Biochemist: This site on the phasin protein from Desulfoluna is a broad helical surface where oily and aromatic side chains mingle with polar ones. A binder has to cover the greasy parts without leaving buried polar groups unpaired.

The target is: MNQAFTDMMKGFDVWKSWDMSKNMEMFNTSDAARMGVRFIDFQKSAFNTTFDTMLKMQEQSQKVTTAFMAGNKGIPDSGRAFLDEWQAQLTSNQNEFRKYITDHYDRLIDMLEPKDKK

The starting 63-residue minibinder is: DDDDDDDLLAEAAYDIISAFAEAVFFDDDDDDPPPALALFVKAVWEAFQRFNARRILRRFLRR

Folding the sequences together gives this model.
């Protein structure tokens, strides 16, 4: 857990490239709606990076669980059935969760973005 | 069957957006502040795991 979390944090160098002072300065001199869009877009990007990292960690956990179940004789049938269902549903749940969150970000961006473009 | 999922997803979106905003705008020097990224990552992780577990348990229990 701690090792995987640390690796996730290292993969988030995007936070270091996000200069809050520079973006706040632009906010003071630019249209507030445009700054809002940039902020939400940054949050959407951070979410996708975080979620992709989570999926990689879950994939490794699945491999460990599968190997453990293959080499173990003591797992109760009800526990194995639950783990099989969990693995079978994981991809669908991941896709649905990502879609809902990213759709929400897209709706926020659409609300803030000016529509009066030719 | 999907109504409870919509409630969980709405709560997840609110929690994730709120955690990000708090992490970005909470910026006083404390002795050991949690990193802003860690708070955001934790919110995403917990929200997904709650959603994922609910879906799997419901399907497994058929209720």
């Amino acid at each position: 857990m701690n090792q995987a979390f640390t690796d996730m944090m290292k993969g988030f160098d995007v936070w270091k490239s996000w200069d809050m002072s520079k973006n706040m300065e632009m906010f003071n001199t630019s249209d507030a709606a445009r700054m809002g869009v940039r902020f939400i877009d940054f949050q959407k990007s951070a979410f996708n990076t975080t979620f992709d990292t989570m999926l990689k960690m879950q994939e490794q956990s699945q491999k460990v669980t599968t190997a453990f179940m293959a080499g173990n004789k003591g797992i109760p049938d009800s526990g194995r059935a639950f783990l099989d269902e969990w693995q079978a549903q994981l991809t669908s749940n991941q896709n649905e969760f990502r879609k809902y969150i990213t759709d929400h970000y897209d709706r926020l961006i659409d609300m803030l973005e000016p529509k009066d473009k030719k | 069957d999907d109504d409870d999922d919509d409630d969980l997803l709405a709560e997840a979106a609110y929690d994730i957006i709120s955690a990000f905003a708090e992490a970005v705008f909470f910026d006083d020097d404390d002795d050991d502040p949690p990193p802003a990224l860690a708070l955001f990552v934790k919110a995403v992780w917990e929200a997904f795991q709650r959603f994922n577990a609910r879906r799997i348990l419901r399907r497994f229990l058929r209720r």

Structural biologist: Nothing here is measured; all structures and effects on binding are model predictions.

Biochemist: Take Ala47Met/Phe51Asp/Arg55Met, in the binder's second helix. Ala47 touches target Phe97, binder Phe51 covers target Asn93, Glu96 and Phe97, and Arg55 forms a salt bridge with that glutamate. I claim this candidate binds better. Agree or disagree?

Structural biologist: Disagree; it is predicted to bind far worse, with no reliable pose. Replacing a ring with a carboxylate near target Glu96 while removing the salt bridge is plausibly costly. The starting design remains our baseline.

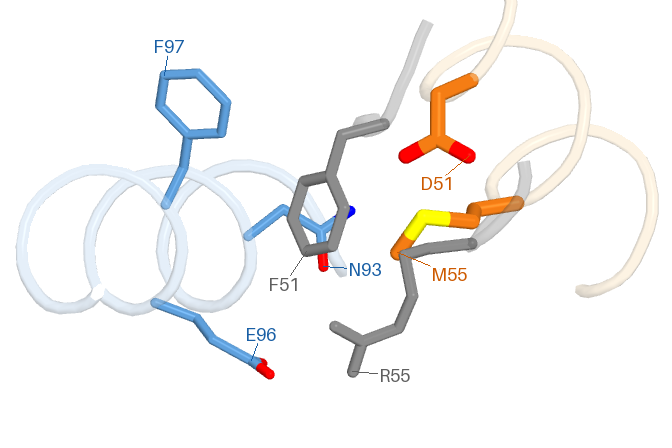
Phe51Asp/Arg55Met is overlaid on the earlier pose near target Asn93, Glu96 and Phe97, with old side chains gray, new ones orange and target residues blue. Each close-up shows one of several predicted models, with close polar atoms joined by dashes; a bond that most other predictions lack is treated as absent in the text.

Biochemist: In Ala13Ile/Phe40Tyr, first-helix Ala13 touches target His104, and second-helix Phe40 meets target Trp15, Ala46 and Phe47. True or false: this outperforms the baseline?

Structural biologist: True, as predicted by the model, and it becomes the baseline. Ile13 reaches target Tyr100, Ile101 and His104, while Tyr40 rests against target Thr50. The larger aliphatic group may fill space that alanine leaves empty, though neither mutation is tested alone.

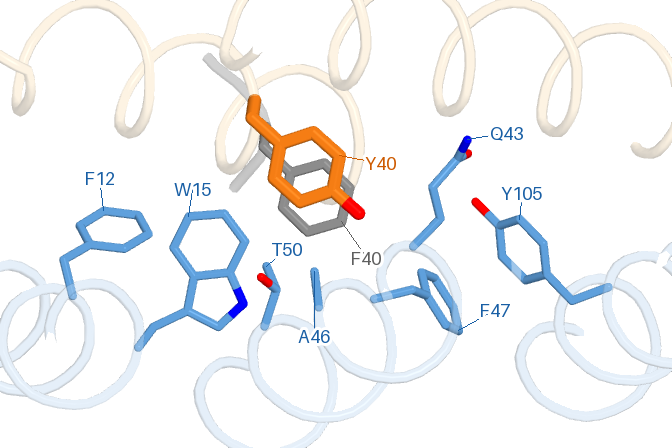
Phe40Tyr is shown with target Trp15, Ala46, Phe47 and Thr50.

Biochemist: Is Leu9Tyr/Phe48Val harmful or helpful? First-helix Leu9 lies against target Phe97 and Tyr100; second-helix Phe48 nestles among target Phe51, Leu90, Asn93, Gln94 and Phe97.

Structural biologist: Very harmful in the prediction, which cannot place the binder confidently. Valine is probably too short for that pocket, and tyrosine may crowd position 9.

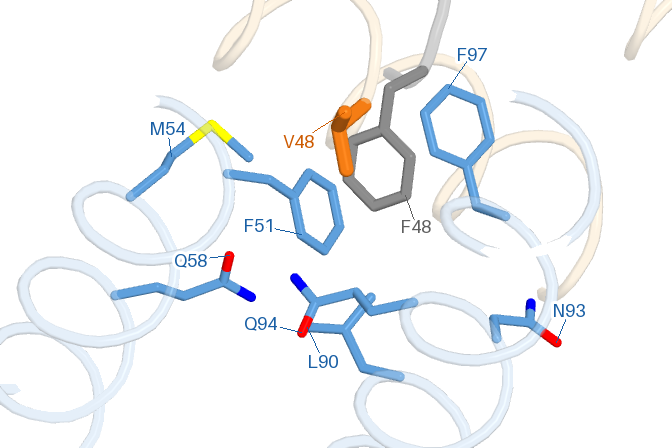
Phe48Val is shown among target Phe51, Leu90, Gln94 and Phe97.

Biochemist: Consider Leu9Met/Ile16Arg/Val24Ala/Ala47Met. Leu9 meets target Phe97 and Tyr100, and Ile16 target Phe47, Phe97 and Ile101. Ala47 grazes target Phe97; Val24 has no regular partner. Would you agree it binds better?

Structural biologist: No; predicted binding is far worse, and the pose is uncertain. My main suspect is Arg16, which brings a charge into hydrophobic surroundings.

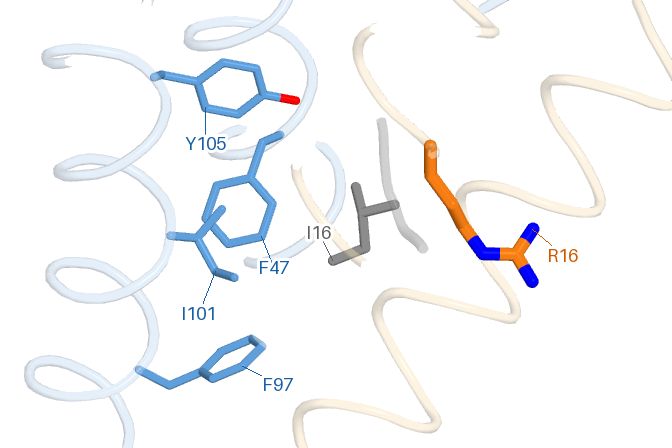
Ile16Arg is shown with target Phe47, Phe97, Ile101 and Tyr105.

Biochemist: In Ile13Phe/Phe25Glu/Trp45Gln/Phe60Leu, Ile13 contacts target Tyr100, Ile101 and His104, while Phe25 has no lasting contact. Trp45 covers target Met54 and Gln58, and Phe60 target Phe82, Glu85 and Trp86. True or false: this beats the baseline?

Structural biologist: False; the model has them about tied, so the baseline stays. Phe13 trades target Tyr100 for Tyr105 and Leu108, Gln45 keeps target Met54, and Leu60 disengages. Gains and losses may cancel.

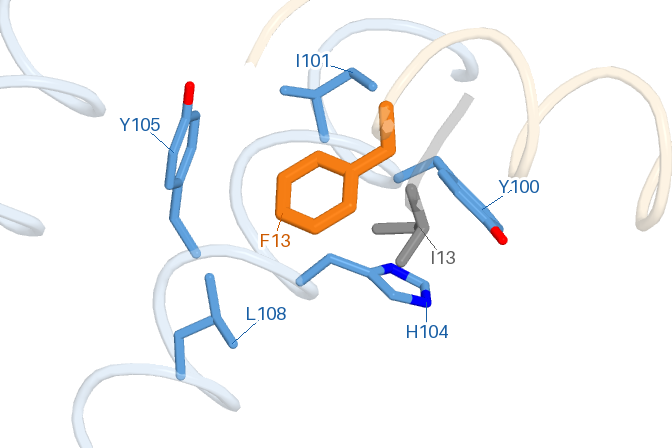
Ile13Phe is shown with target Tyr100, Ile101, His104, Tyr105 and Leu108.

Biochemist: Does Gln49Arg/Phe60Met help or harm? Gln49 brushes target Gln58, and Phe60, near the second helix's end, lies on target Phe82, Glu85 and Trp86.

Structural biologist: It harms predicted binding. Arg49 finds no stable partner, and Met60 keeps only target Phe82. Lost ring packing may contribute, but the candidate with Leu60 ties, so that explanation is incomplete.

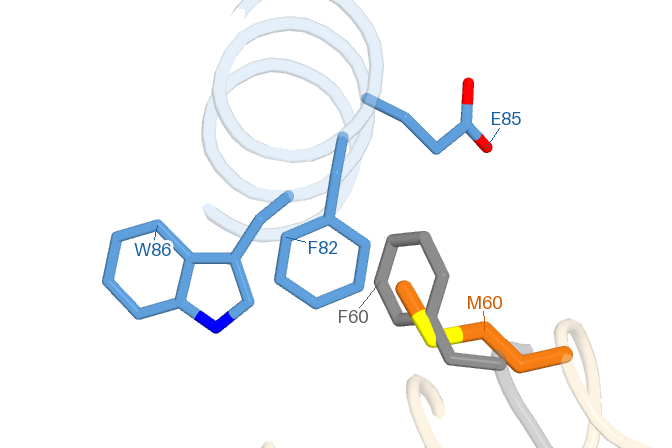
Phe60Met is shown beside target Phe82, Glu85 and Trp86.

Biochemist: Pro34Gly/Leu37Ala/Trp45Arg/Phe51Tyr alters the second helix. Pro34 has no regular partner, Leu37 touches target Trp15, Trp45 target Met54 and Gln58, and binder Phe51 target Asn93, Glu96 and Phe97. Suppose I call it a better binder?

Structural biologist: I agree; it is predicted to bind better and becomes the baseline. Tyr51 keeps its ring against target Asn93 and Phe97 and hydrogen-bonds to Glu96. Ala37 meets target Phe12, Arg45 retains target Met54, and Gly34 stays unengaged. Pairing a hydroxyl with a carboxylate while preserving packing is a likely benefit, though the mutations come together.

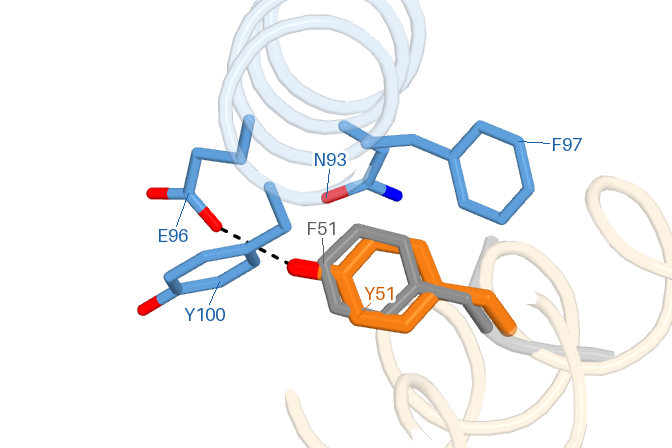
Phe51Tyr is shown with target Asn93, Glu96, Phe97 and Tyr100.

Biochemist: For Ala12Ile/Asp27Arg/Pro33Trp/Ala37Glu, Ala12 touches target Phe97, loop residue Asp27 sits near like-charged target Asp13, Pro33 lacks a steady partner, and Ala37 meets target Phe12. True or false: this outperforms the baseline?

Structural biologist: False; it is expected to underperform. Yet Arg27 forms a salt bridge with target Asp13, Trp33 engages target Met9 and Asp13, Ile12 keeps target Phe97, and Glu37 meets target Phe5. A charge against that ring might offset the gains, as might binder Leu9 and Phe60 losing target Phe97 and Phe82, respectively.

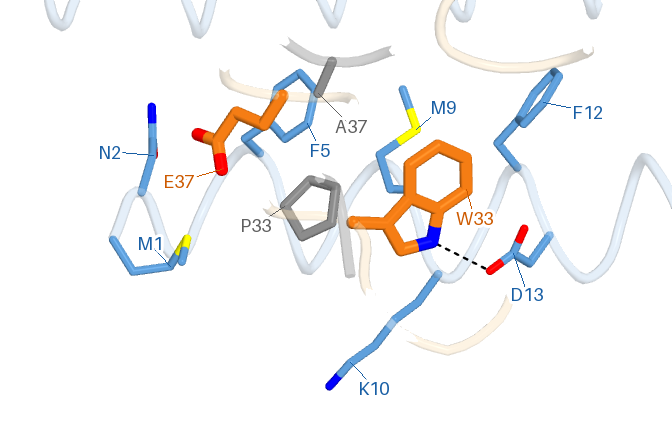
Pro33Trp/Ala37Glu is shown near target Phe5, Met9, Phe12 and Asp13.

Biochemist: Is Tyr40Leu/Phe48Leu/Arg55Phe/Ile56Leu harmful or helpful? Tyr40 covers target Ala46, Phe47 and Thr50, and Phe48 fills the pocket by target Leu90. Arg55 pairs with target Glu96, and Ile56 touches target Trp86 and Gln89.

Structural biologist: Severely harmful by the model's estimate, with no dependable pose. Shrinking both aromatic side chains while deleting the salt bridge probably removes too much support.

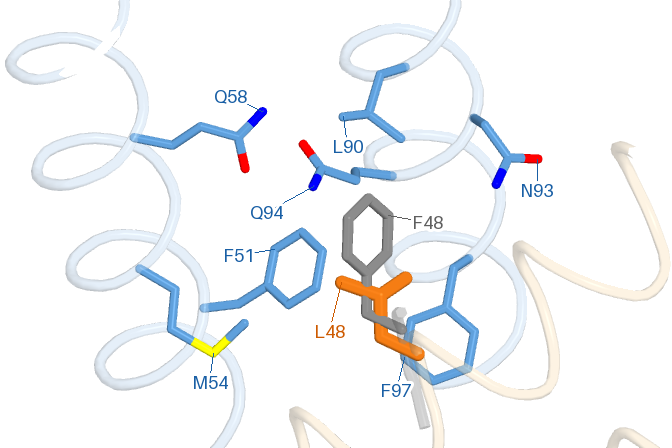
Phe48Leu is shown among target Phe51, Met54, Leu90 and Phe97.

Biochemist: In Leu9Glu/Phe20Ser/Phe60Asn, Leu9 meets target Phe97 and Tyr100; Phe20 target Trp15, Phe39, Phe42, Gln43 and Ala46; and Phe60 target Phe82, Glu85 and Trp86. I claim it binds better. Agree?

Structural biologist: Disagree; computed binding is far worse, and no convincing pose emerges. These polar replacements are presumably poor covers for the aromatic patches.

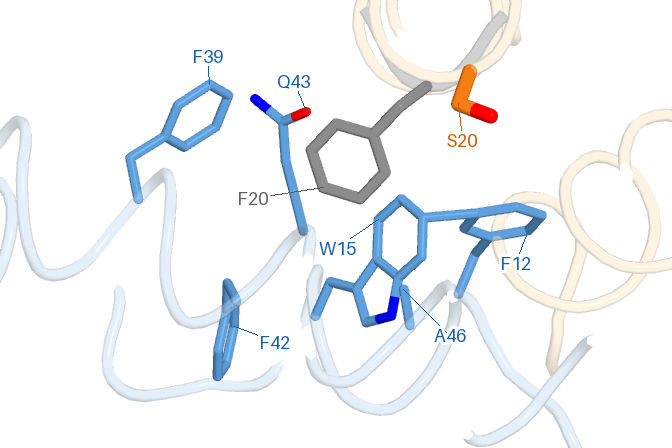
Phe20Ser is overlaid on the earlier pose near target Trp15, Phe39 and Phe42.

Biochemist: With Ile17Asp/Asp28Ala/Val41Ala, first-helix Ile17 rests on target Tyr105, loop residue Asp28 has no regular partner, and Val41 touches target Thr50. True or false: this beats the baseline?

Structural biologist: True in the prediction, and it is carried forward as the baseline. Asp17 hydrogen-bonds to target Gln43, His104 and Tyr105, Ala41 only grazes target Thr50, and Ala28 stays free. That cluster of donors plausibly repays the cost of stripping water from a carboxylate, although Asp17 is not tested alone.

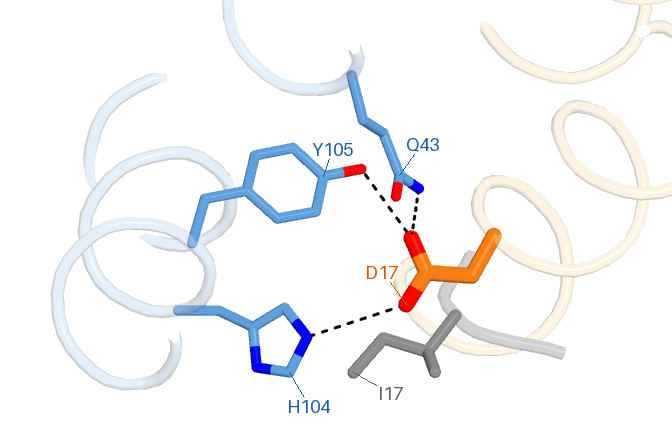
Ile17Asp is shown with target Gln43, His104 and Tyr105.

Biochemist: Does Asp5Leu/Leu9Val/Lys42Arg help or harm? Of the original residues, only Leu9 consistently touches the target, at Phe97 and Tyr100.

Structural biologist: Neither; it is modelled as roughly neutral, and the baseline stands. Val9 loses target Phe97 but keeps Tyr100, which binder Leu5 now also touches, perhaps compensating. Arg42 remains unengaged.

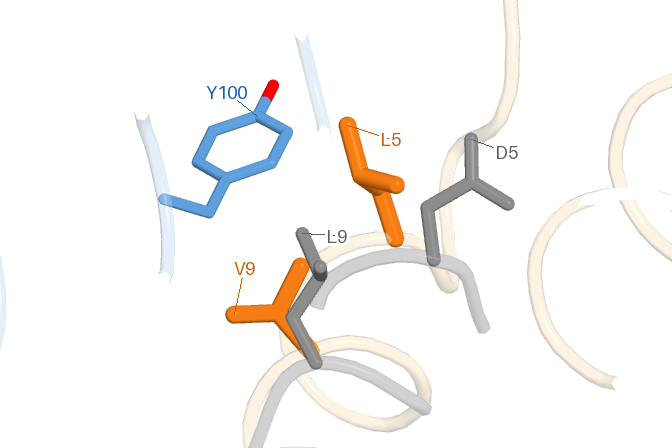
Leu9Val/Asp5Leu is shown by target Tyr100, with the old binder overlaid on the new pose.

Biochemist: Leu9Val/Pro35Asp/Arg58Glu changes that same leucine on target Phe97 and Tyr100, plus second-helix residues without steady partners. A better binder: agree or disagree?

Structural biologist: Disagree; it is predicted to bind worse. Val9 again keeps only target Tyr100, now without Leu5 to compensate, which may matter. Asp35 and Glu58 gain no partners, but their charges could also contribute.

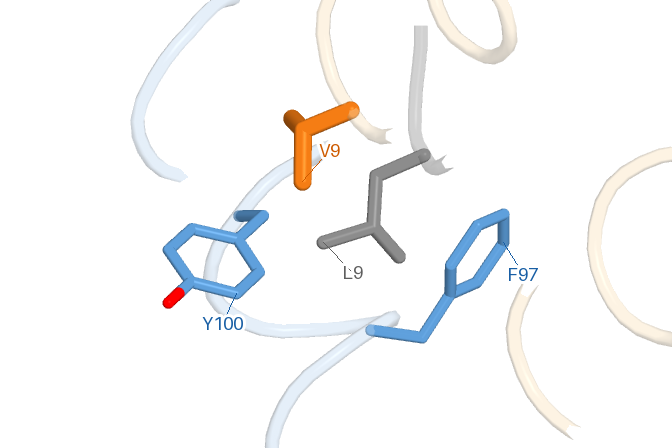
Leu9Val is shown beside target Phe97 and Tyr100.

Biochemist: In Arg45Pro/Tyr51Arg/Phe60Ser, Arg45 touches target Met54, Tyr51 engages target Asn93, Glu96 and Phe97, and Phe60 covers target Phe82, Glu85 and Trp86. True or false: this outperforms the baseline?

Structural biologist: False; the model puts it far behind and cannot settle on a pose. Proline may disrupt the second helix, compounding the loss of both rings.

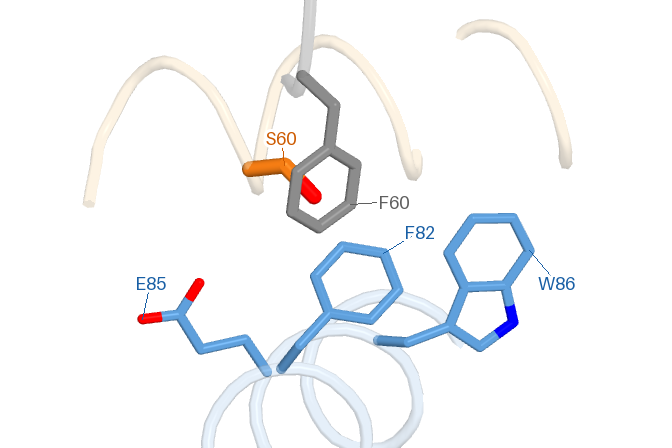
Phe60Ser is overlaid on the earlier pose beside target Phe82, Glu85 and Trp86.

Biochemist: Is Leu9Phe/Phe20Asn/Phe48Tyr/Arg55Tyr harmful or helpful? Leu9 meets target Phe97 and Tyr100, Phe20 the patch around target Phe39 and Phe42, Phe48 the pocket by target Leu90, and Arg55 target Asn93 and Glu96.

Structural biologist: Very harmful to predicted binding. Phe9 keeps leucine's partners, but Asn20 touches only target Trp15 and Gln43, Tyr48 loses target Leu90 and Asn93, and Tyr55 forfeits the salt bridge. The pocket may tolerate a hydroxyl poorly, though any of these losses could matter.

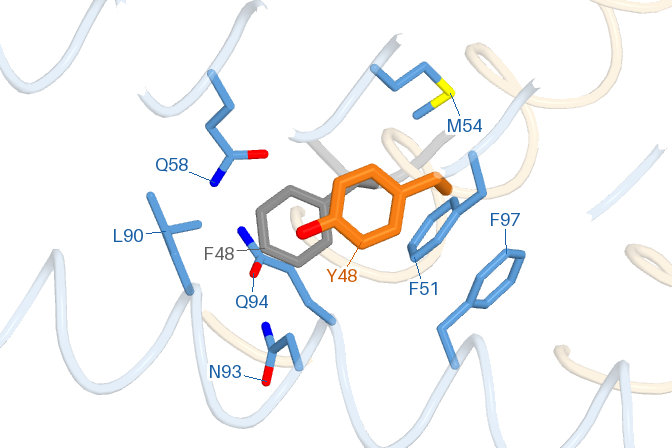
Phe48Tyr is shown among target Phe51, Met54, Leu90, Asn93 and Phe97.

Biochemist: For Leu9Met/Arg45Ser/Tyr51Phe, Leu9 touches target Phe97 and Tyr100, Arg45 meets target Met54, and Tyr51 hydrogen-bonds to target Glu96. Would you agree it binds better?

Structural biologist: No; it is expected to bind worse. Met9 adds target Ile101, but Ser45 hardly reaches target Met54, and binder Phe51 keeps the packing without the hydrogen bond. That fits a useful role for the hydroxyl, without isolating it.

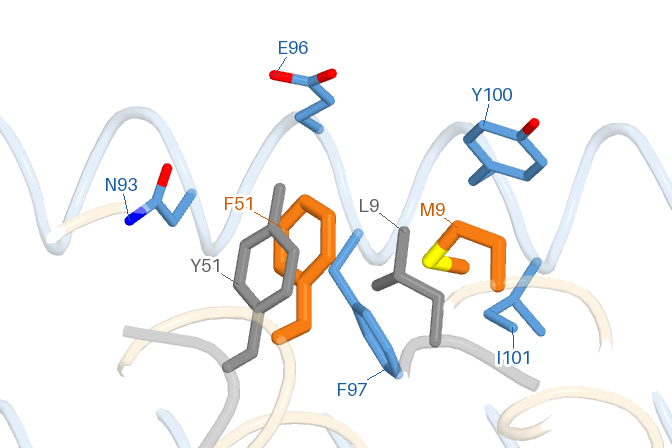
Tyr51Phe/Leu9Met is shown with target Asn93, Glu96, Phe97, Tyr100 and Ile101.

Biochemist: Which design comes out best overall?

Structural biologist: The one combining Ala13Ile/Phe40Tyr, Pro34Gly/Leu37Ala/Trp45Arg/Phe51Tyr and Ile17Asp/Asp28Ala/Val41Ala. It is predicted to bind far better than the start, with a confidently modelled interface.

Its sequence is: DDDDDDDLLAEAIYDIDSAFAEAVFFDADDDDPGPAAALYAKAVREAFQRYNARRILRRFLRR

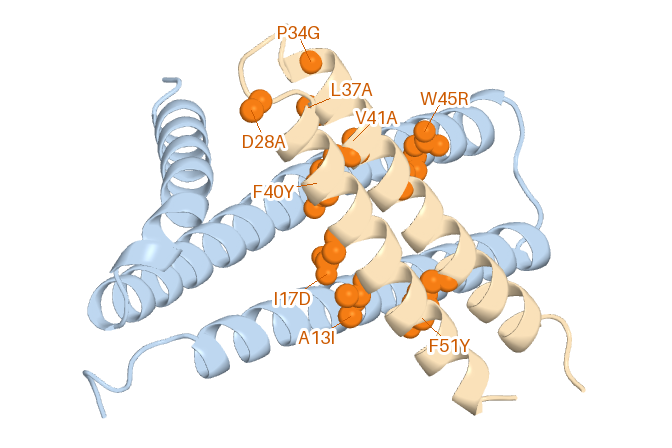
The final complex shows the target in pale blue and the binder in pale orange, with side chains that differ from the start as orange spheres.

Biochemist: So what does this target want from a binder?

Structural biologist: The predictions favor hydrophobic support from both helices: binder Phe20 against target Phe39 and Phe42, a ring at 40 beside target Phe47, and Phe48 in the pocket by target Leu90. Aliphatic residues at binder positions 9, 13 and 16 cover the stretch around target Phe97 and Tyr100. Binder Phe60 extends the interface but appears more negotiable.

They also favor polar groups with matching partners: binder Asp17 facing target Gln43, His104 and Tyr105, Asn52 facing target Asn93, and Tyr51 and Arg55 facing target Glu96. They argue against charges at 9 or 16, small polar residues at 20, replacing Phe48, losing the ring at 51 or the salt bridge at 55, and proline in mid-helix. Each preference is an inference from mutations made in combination.